The target was a plasmid stabilization system protein from Bacteroidota.

Target sequence: MPYTVLYHINAKSDITSAKLWYKDKLLSLEKRFVISIRKTINQITTNPLAFEVKYRDTRIAFTPTFPYGIHYHFNSKTNTITILALLHTSLAPNY

Starting binder sequence: MTYEELLKEFEEIARYNFNYVLEFLVKNVSRKRLKKVLDAAESEEEDRRAFAEEAAKTKLKLLNQ

In silico complex, binder last:
């Protein structure tokens, strides 16, 4: 049974900003970045427990090549995944 | 430095910060060339390695100037 997937407005903005950054650097990378994000979100929705909790119930799934982590919450009581942010791997969240 | 030493360094950098390698390449290599390099790759892993290889070639050329 599929999980409910919600996107925080900050996550939408993060993805758009990164997408445009790659488009500006090399047009062909925009699509590759989008595909990478989609694959990583599919991994989260296939098994939201696959990625370890890093901070305050927040889990991080990393893209393989692009230096970003997808930060999310999973609520097992409501089967809801909330995509919180896309952050560069060199930008640590407050721990 | 040899090509192999440079490649090892750029492969390591690309694992942590692909964006650094990309910015180096965009600064020093034409977008037409970089598009060709990217088009030959069939996966994210190949993208990273191909750009590390191109970066190593480019850096070697710059060091020999």
């Amino acid at each position: 049974m599929p999980y409910t997937v919600l996107y925080h407005i900050n996550a939408k903005s993060d993805i758009t900003s990164a997408k445009l950054w790659y488009k500006d650097k090399l047009l062909s990378l925009e699509k590759r970045f989008v595909i990478s994000i989609r694959k990583t979100i599919n991994q989260i929705t296939t098994n939201p427990l696959a990625f370890e909790v890093k901070y305050r119930d927040t889990r991080i799934a990393f893209t393989p090549t692009f230096p970003y982590g997808i930060h999310y919450h999973f609520n097992s009581k409501t089967n809801t995944i909330t995509i919180l942010a896309l952050l560069h791997t060199s930008l640590a969240p407050n721990y | 430095m040899t090509y192999e030493e440079l490649l090892k360094e750029f492969e390591e950098i690309a694992r942590y910060n692909f964006n650094y390698v990309l910015e180096f390449l965009v600064k020093n290599v034409s977008r037409k060339r970089l598009k060709k390099v990217l088009d030959a790759a069939e996966s994210e892993e190949e993208d990273r390695r191909a750009f590390a290889e191109e970066a190593a070639k480019t850096k070697l050329k710059l060091l020999n100037q």

All structures and outcomes described here were computed from predicted models of the interface, and none was measured.

## Design 1: N19D/E23L/R48Q

In the starting binder, Asn19 lay against the target's Trp21, Tyr22 and Pro67 and hydrogen-bonded to Tyr22. Binder Glu23 touched target Trp21 and formed a salt bridge with Lys25, while binder Arg48 bonded to the backbone of target Pro64. Together, the swaps improved predicted affinity, and this became the working design.

Asp19 kept the old contacts and added a hydrogen bond to target His88. Leu23 rested on target Trp21 and Lys25, and Gln48 only grazed target Pro64 and Thr65. Elsewhere, binder Ala41 gained a backbone hydrogen bond to target Arg32. A carboxylate suits a histidine partner and leucine suits an aromatic face, but this design alone could not apportion the credit.

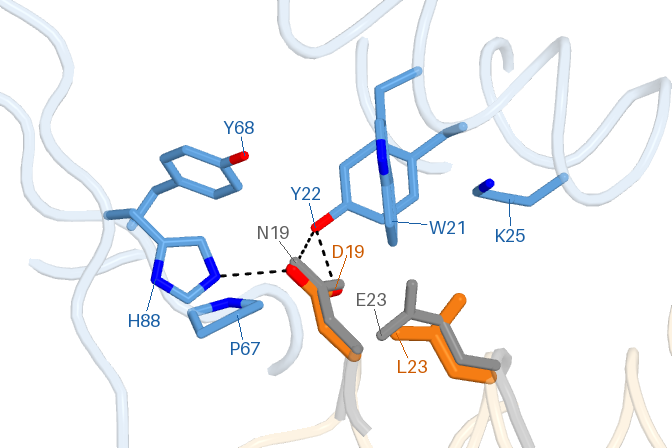
N19D and E23L, with old side chains in gray, new ones in orange, and target Trp21, Tyr22, Lys25, Pro67, Tyr68 and His88 in blue. Throughout, dashed lines are the polar contacts of just the one model drawn; a bond that most other predictions lack is treated as absent in the text.

## Design 2: R31K

Arg31, in the binder's third helix, hydrogen-bonded to the backbone of target Lys25. With R31K, predicted association was disfavored relative to the working design. Lys31 leaned on target Leu26 without making that bond, and hydrogen bonds around binder Ala41 and Glu44 were lost or rearranged. Since the charge was unchanged, arginine's reach and guanidinium group probably mattered.

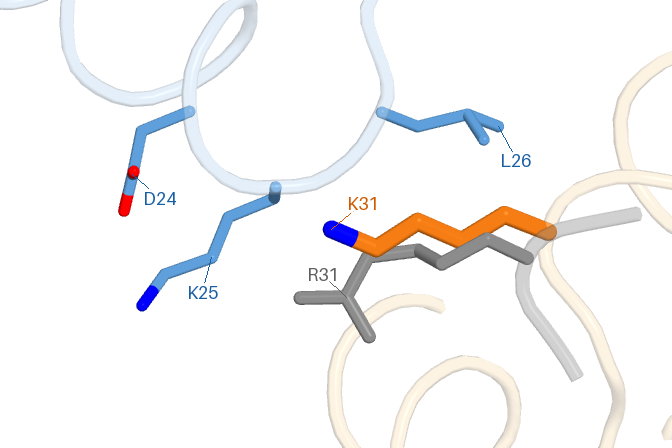
R31K beside target Asp24, Lys25 and Leu26.

## Design 3: A41Y

Ala41, in a binder loop, bonded through its backbone to target Arg32. Variant A41Y was predicted to be a severely compromised binder. It could not be placed reliably on the target, so its contacts were unknown. The loop may have had no room for an aromatic ring.

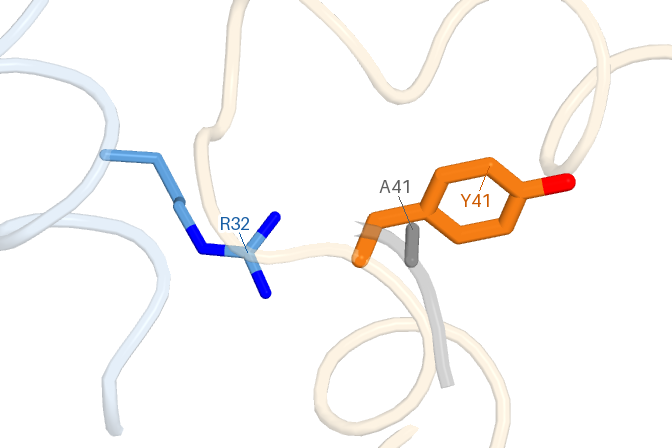
A41Y near target Arg32, with the variant overlaid on the working design's pose.

## Design 4: F10I

Phe10, in the binder's first helix, only brushed target Tyr95. The swap greatly weakened predicted affinity, and no dependable binding arrangement emerged. So slight a contact hardly explained the loss, although the ring may have supported the binder's own fold.

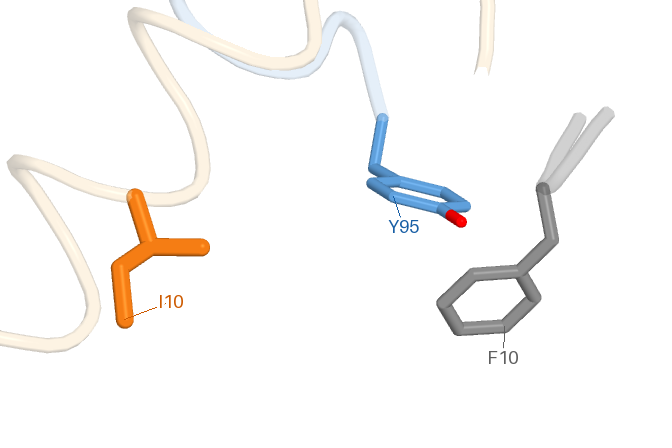
F10I near target Tyr95, superimposed on the working design's pose.

## Design 5: L23V

Leu23, in the binder's second helix, rested on target Trp21 and Lys25. For the binder carrying L23V, modelled association was less favorable than for the working design. Val23 still met Trp21 but no longer reached Lys25. The shorter side chain probably covered too little of this surface, and packing gained by binder Arg31 and Asp47 did not appear to compensate.

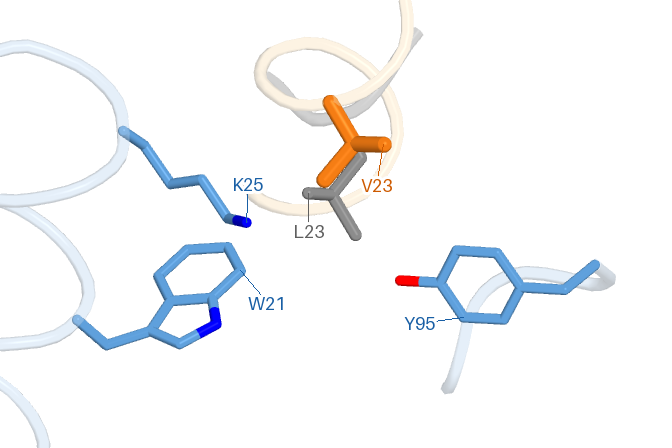
L23V with target Trp21, Lys25 and Tyr95.

## Design 6: V26N

Val26, a turn further along the same binder helix, lay against target Lys25. Variant V26N behaved in the prediction as a much poorer binder. Asn26 found no lasting partner, and binder Glu44 lost contacts with target Pro64 and Thr65. A polar amide was probably a poor substitute for valine beside the hydrocarbon stem of lysine.

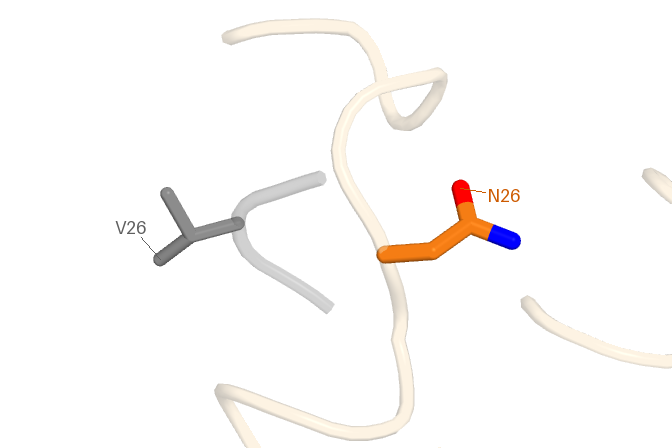
V26N, with the earlier binder overlaid on the new pose and no target residue near enough to draw.

## Design 7: L23P/E44K/F51Y

Binder Leu23 touched target Trp21 and Lys25. In the binder's fourth helix, Glu44 hydrogen-bonded to target Ser36 and Thr65 and lay against Pro64 and Phe66, while binder Phe51 met target Leu26. The three swaps sharply reduced predicted affinity, leaving no trustworthy model of the complex. Proline can disrupt a helix, lysine reversed a charge, and tyrosine added a hydroxyl at a nonpolar contact, so any of them could have contributed.

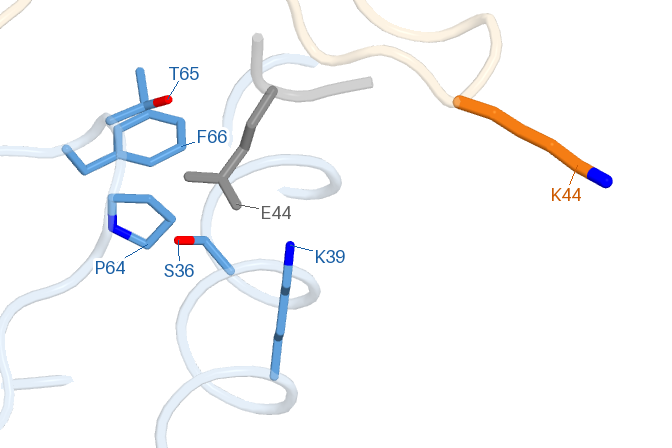
E44K overlaid on the working design's pose, with target Ser36, Lys39, Pro64, Thr65 and Phe66.

## Design 8: Y16H/L38V/Q48H

Binder Tyr16 touched target Leu91, and binder Gln48 grazed target Pro64 and Thr65. Leu38, in the binder's third helix, sat against target Ser28, Leu29 and Arg32, with a backbone hydrogen bond to Arg32. With these swaps, computed association was strongly disfavored relative to the working design.

His16 only skimmed target Pro67 and Thr89. Val38 kept the backbone bond but now touched target Leu26 and Leu29. His48 bonded to the backbone of target Thr65, while binder Glu44 lost hydrogen bonds to target Ser36 and Thr65. The losses plausibly outweighed the new bond, though no single swap could be blamed.

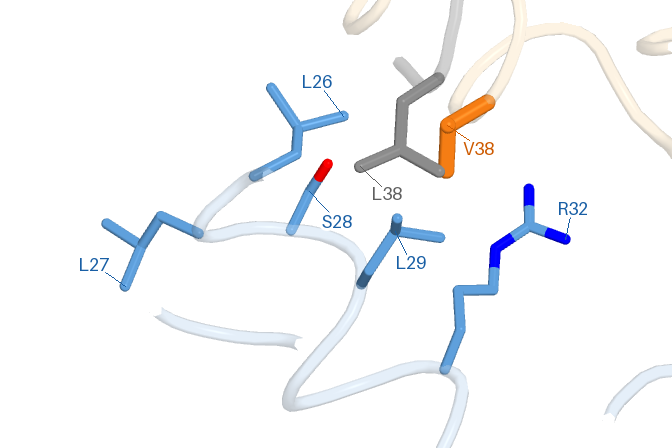
L38V among target Leu26, Leu27, Ser28, Leu29 and Arg32.

## Design 9: I13V

Ile13, in the binder's first helix, rested against target Pro93 and Tyr95. Variant I13V was modelled as a badly compromised binder. Val13 held no consistent contact, the binder shifted on the target, and its Arg31 and Glu44 lost hydrogen bonds. The missing carbon may have helped to seat the first helix, either against the target or within the binder.

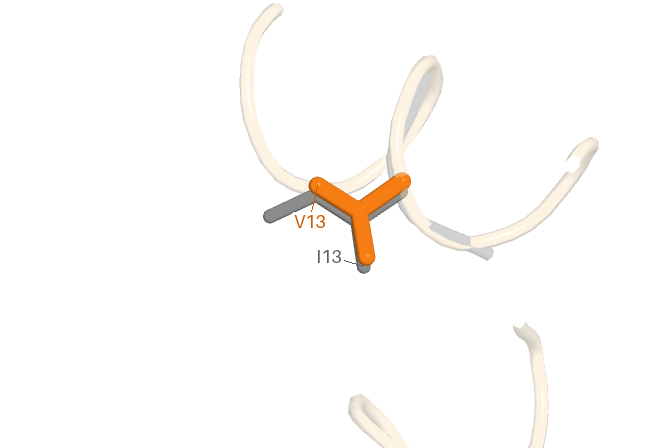
I13V, with the earlier binder superimposed on the new pose and no target residue within drawing range.

## Design 10: E9L

Glu9, also in the binder's first helix, lay against target Tyr95. The swap greatly lowered expected affinity, and the binder's placement became uncertain. This position may have needed a polar or charged side chain, but the single earlier contact did not establish why.

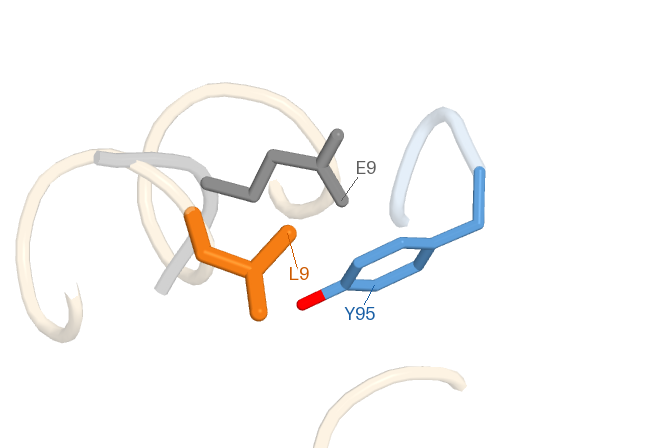
E9L near target Tyr95, overlaid on the working design's pose.

## Design 11: E45S

Glu45, in the binder's fourth helix, made only glancing contact with target Thr65. For the binder carrying E45S, predicted association was far less favorable than for the working design. No reliable complex emerged, and the contacts did not account for the loss. Removal of the charge, or serine's lower helix propensity, may have played a part.

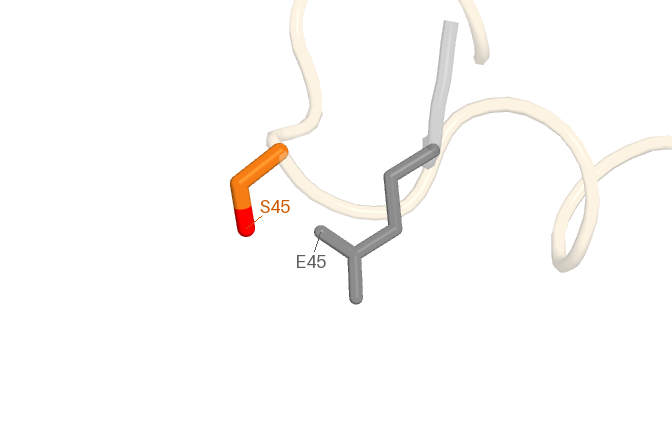
E45S on the working design's pose, with no target residue close enough to show.

## Design 12: L38I

Binder Leu38 fitted against target Ser28, Leu29 and Arg32 and bonded to Arg32 through its backbone. Variant L38I behaved computationally as a far weaker binder. Ile38 kept all the same partners, but binder Glu44 lost its packing against target Ser36 and a hydrogen bond to Thr65. Branching closer to the backbone may have disturbed the neighboring segment, although the contact changes seemed small for so large an effect.

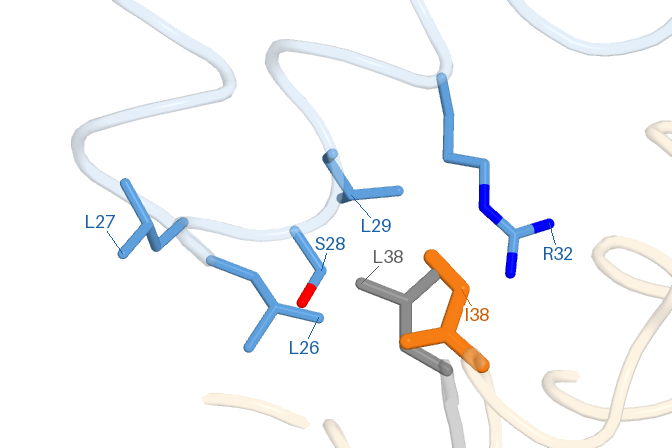
L38I with target Leu26, Leu27, Ser28, Leu29 and Arg32.

## Design 13: V26S/E44G/F51W

Binder Val26 and Phe51 touched target Lys25 and Leu26, respectively, and binder Glu44 engaged target Ser36 and the loop from Pro64 to Phe66. The combination severely weakened predicted affinity, and no binding mode could be assigned with confidence. Serine offered less nonpolar surface, glycine removed a well-connected side chain, and tryptophan demanded more room. Their effects could not be separated.

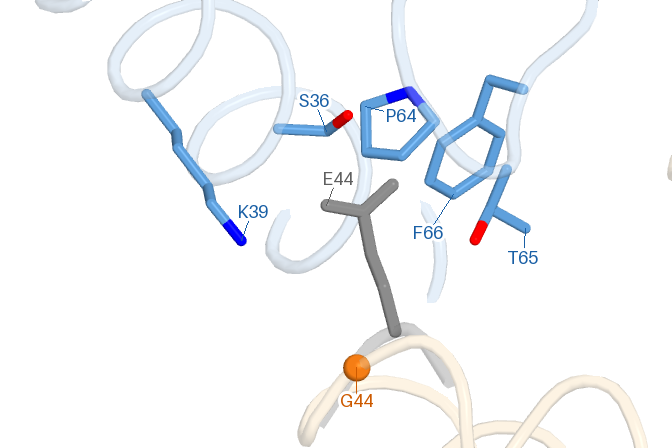
E44G superimposed on the working design's pose, beside target Ser36, Lys39, Pro64, Thr65 and Phe66.

## Design 14: L22V/L38M/F51Y

Leu22, in the binder's second helix, nestled among target Trp21, Tyr22, Lys25 and Leu29. Binder Leu38 met target Ser28, Leu29 and Arg32, and binder Phe51 met target Leu26. With all three replaced, modelled association was heavily disfavored relative to the working design. The geometry of the complex was unresolved. Reshaping three nonpolar side chains at once probably spoiled the fit around target Leu26 and Leu29.

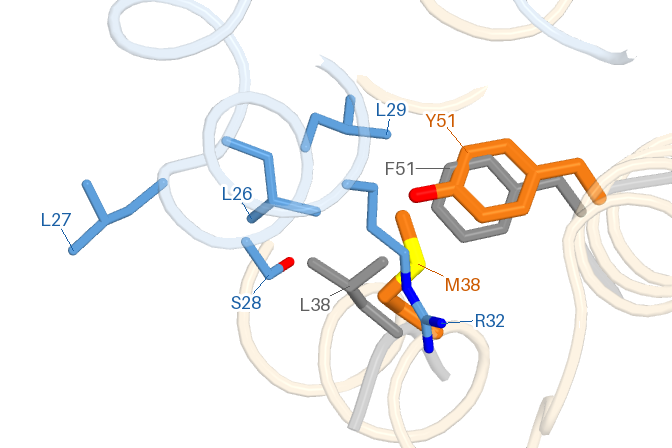
L38M and F51Y overlaid on the working design's pose, with target Leu26 through Leu29 and Arg32.

## Design 15: D19N

Binder Asp19 lay against target Trp21, Tyr22 and Pro67 and hydrogen-bonded to Tyr22 and His88. Variant D19N, which restored the starting residue, was predicted to be a greatly compromised binder. Asn19 kept every contact except the bond to His88, and binder Ala41 and Glu44 also lost hydrogen bonds. This isolated one swap from the first design. Because the two side chains are nearly identical in shape, the advantage likely came from the carboxylate and its pairing with the histidine.

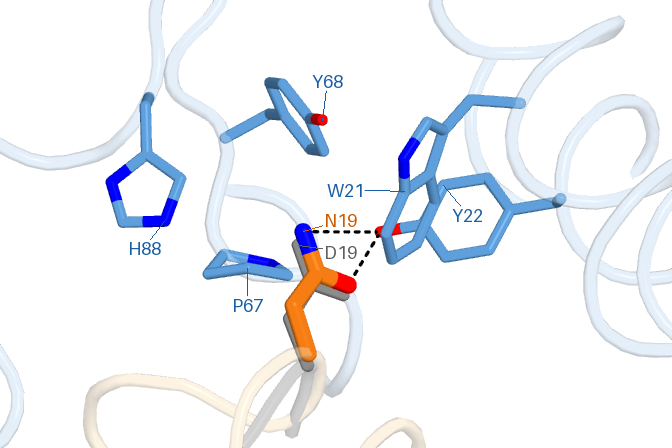
D19N with target Trp21, Tyr22, Pro67, Tyr68 and His88.

## Design 16: E45N

Binder Glu45, which just brushed target Thr65, was here replaced by asparagine. The swap steeply reduced computed affinity and left the binder without a credible position on the target. Asparagine, like the serine tried earlier, is neutral, shorter than glutamate and less inclined to form a helix. Any of these differences could have underlain both results, which direct contacts did not explain.

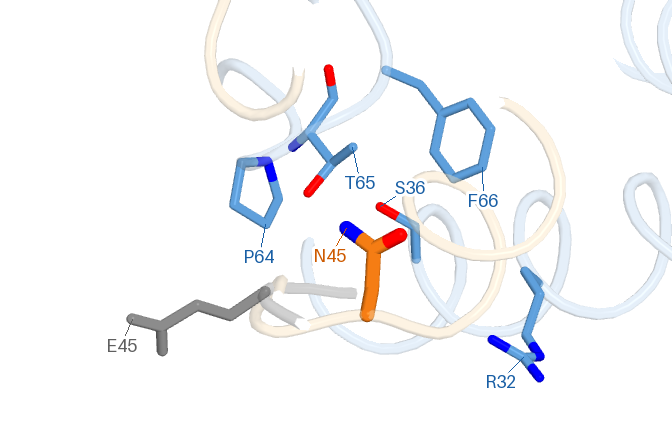
E45N on the working design's pose, near target Arg32, Ser36, Pro64, Thr65 and Phe66.

## Design 17: F18S/D19I/Q48Y

Phe18, in the binder's second helix, rested on target Thr65 and Phe66. Binder Asp19 bonded to target Tyr22 and His88, and binder Gln48 lightly touched target Pro64 and Thr65. For the binder carrying these swaps, predicted association was much less favorable than for the working design. No convincing complex was obtained. Losing the carboxylate was probably costly, given D19N, but the ring removed at position 18 or added at 48 may also have mattered.

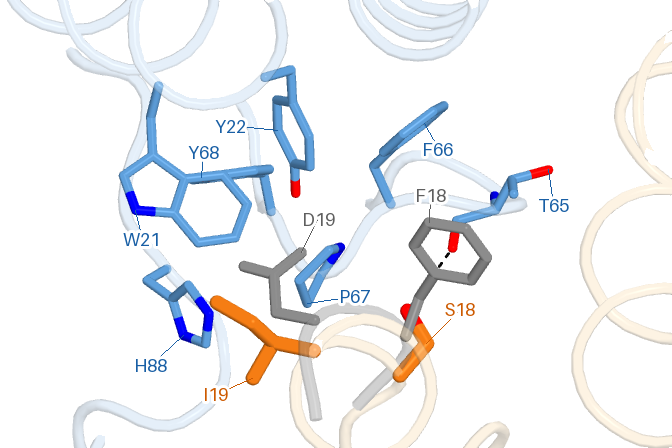
D19I and F18S with target Trp21, Tyr22, Thr65 through Tyr68, and His88.

## Design 18: D47M

Asp47, in the binder's fourth helix, formed a salt bridge with target Arg32. Variant D47M behaved in the prediction as an improved binder and became the working design. Met47 lay against target Leu29, Arg32 and Phe66. Binder Gln48 gained a hydrogen bond to target Thr65, while binder Glu44 gave up its packing on target Ser36 and its own backbone's bond to Thr65. The flexible, nonpolar methionine spanned the target's helix and adjacent loop, which was probably worth more than the salt bridge, since charged groups pay a price for shedding water.

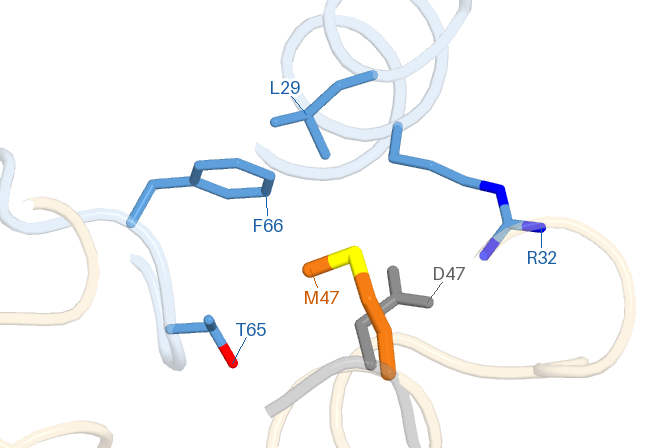
D47M with target Leu29, Arg32, Thr65 and Phe66.

## The resulting binder

The best design overall carried N19D/E23L/D47M/R48Q and was predicted to bind far better than the starting binder, with a confidently modelled interface.

Final binder sequence: MTYEELLKEFEEIARYNFDYVLLFLVKNVSRKRLKKVLDAAESEEEMQRAFAEEAAKTKLKLLNQ

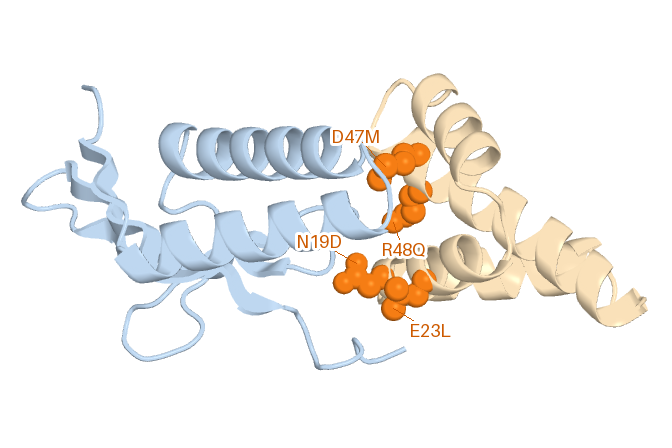
The whole final complex, with the target in pale blue, the binder in pale orange and side chains that differ from the start as orange spheres.

The predictions favored nonpolar packing held between a few precise hydrogen bonds. The best-supported polar choices in the binder were aspartate at 19, facing target Tyr22 and His88, and arginine at 31, reaching the backbone of target Lys25. Binder Glu44 linked target Ser36 and Thr65 and lost bonds in many poorer designs, although it was never swapped alone.

For packing, they favored leucine at binder position 23 and valine at 26 over the target's Trp21 and Lys25 patch, and leucine at 38 and methionine at 47 against target Leu29 and Arg32. Binder Phe18, Leu22, Leu34 and Phe51 completed this surface but were not tested individually. The target's lysine and arginine thus served as packing surfaces and did not require salt bridges.

The predictions argued against shortening or rebranching the binder's fitted aliphatic residues at 13, 23 and 38, putting a polar group at 26, or adding a bulky ring at 41. They also favored keeping binder Glu9, Phe10 and Glu45, where sparse contact with the target did not mean that a position was free to change.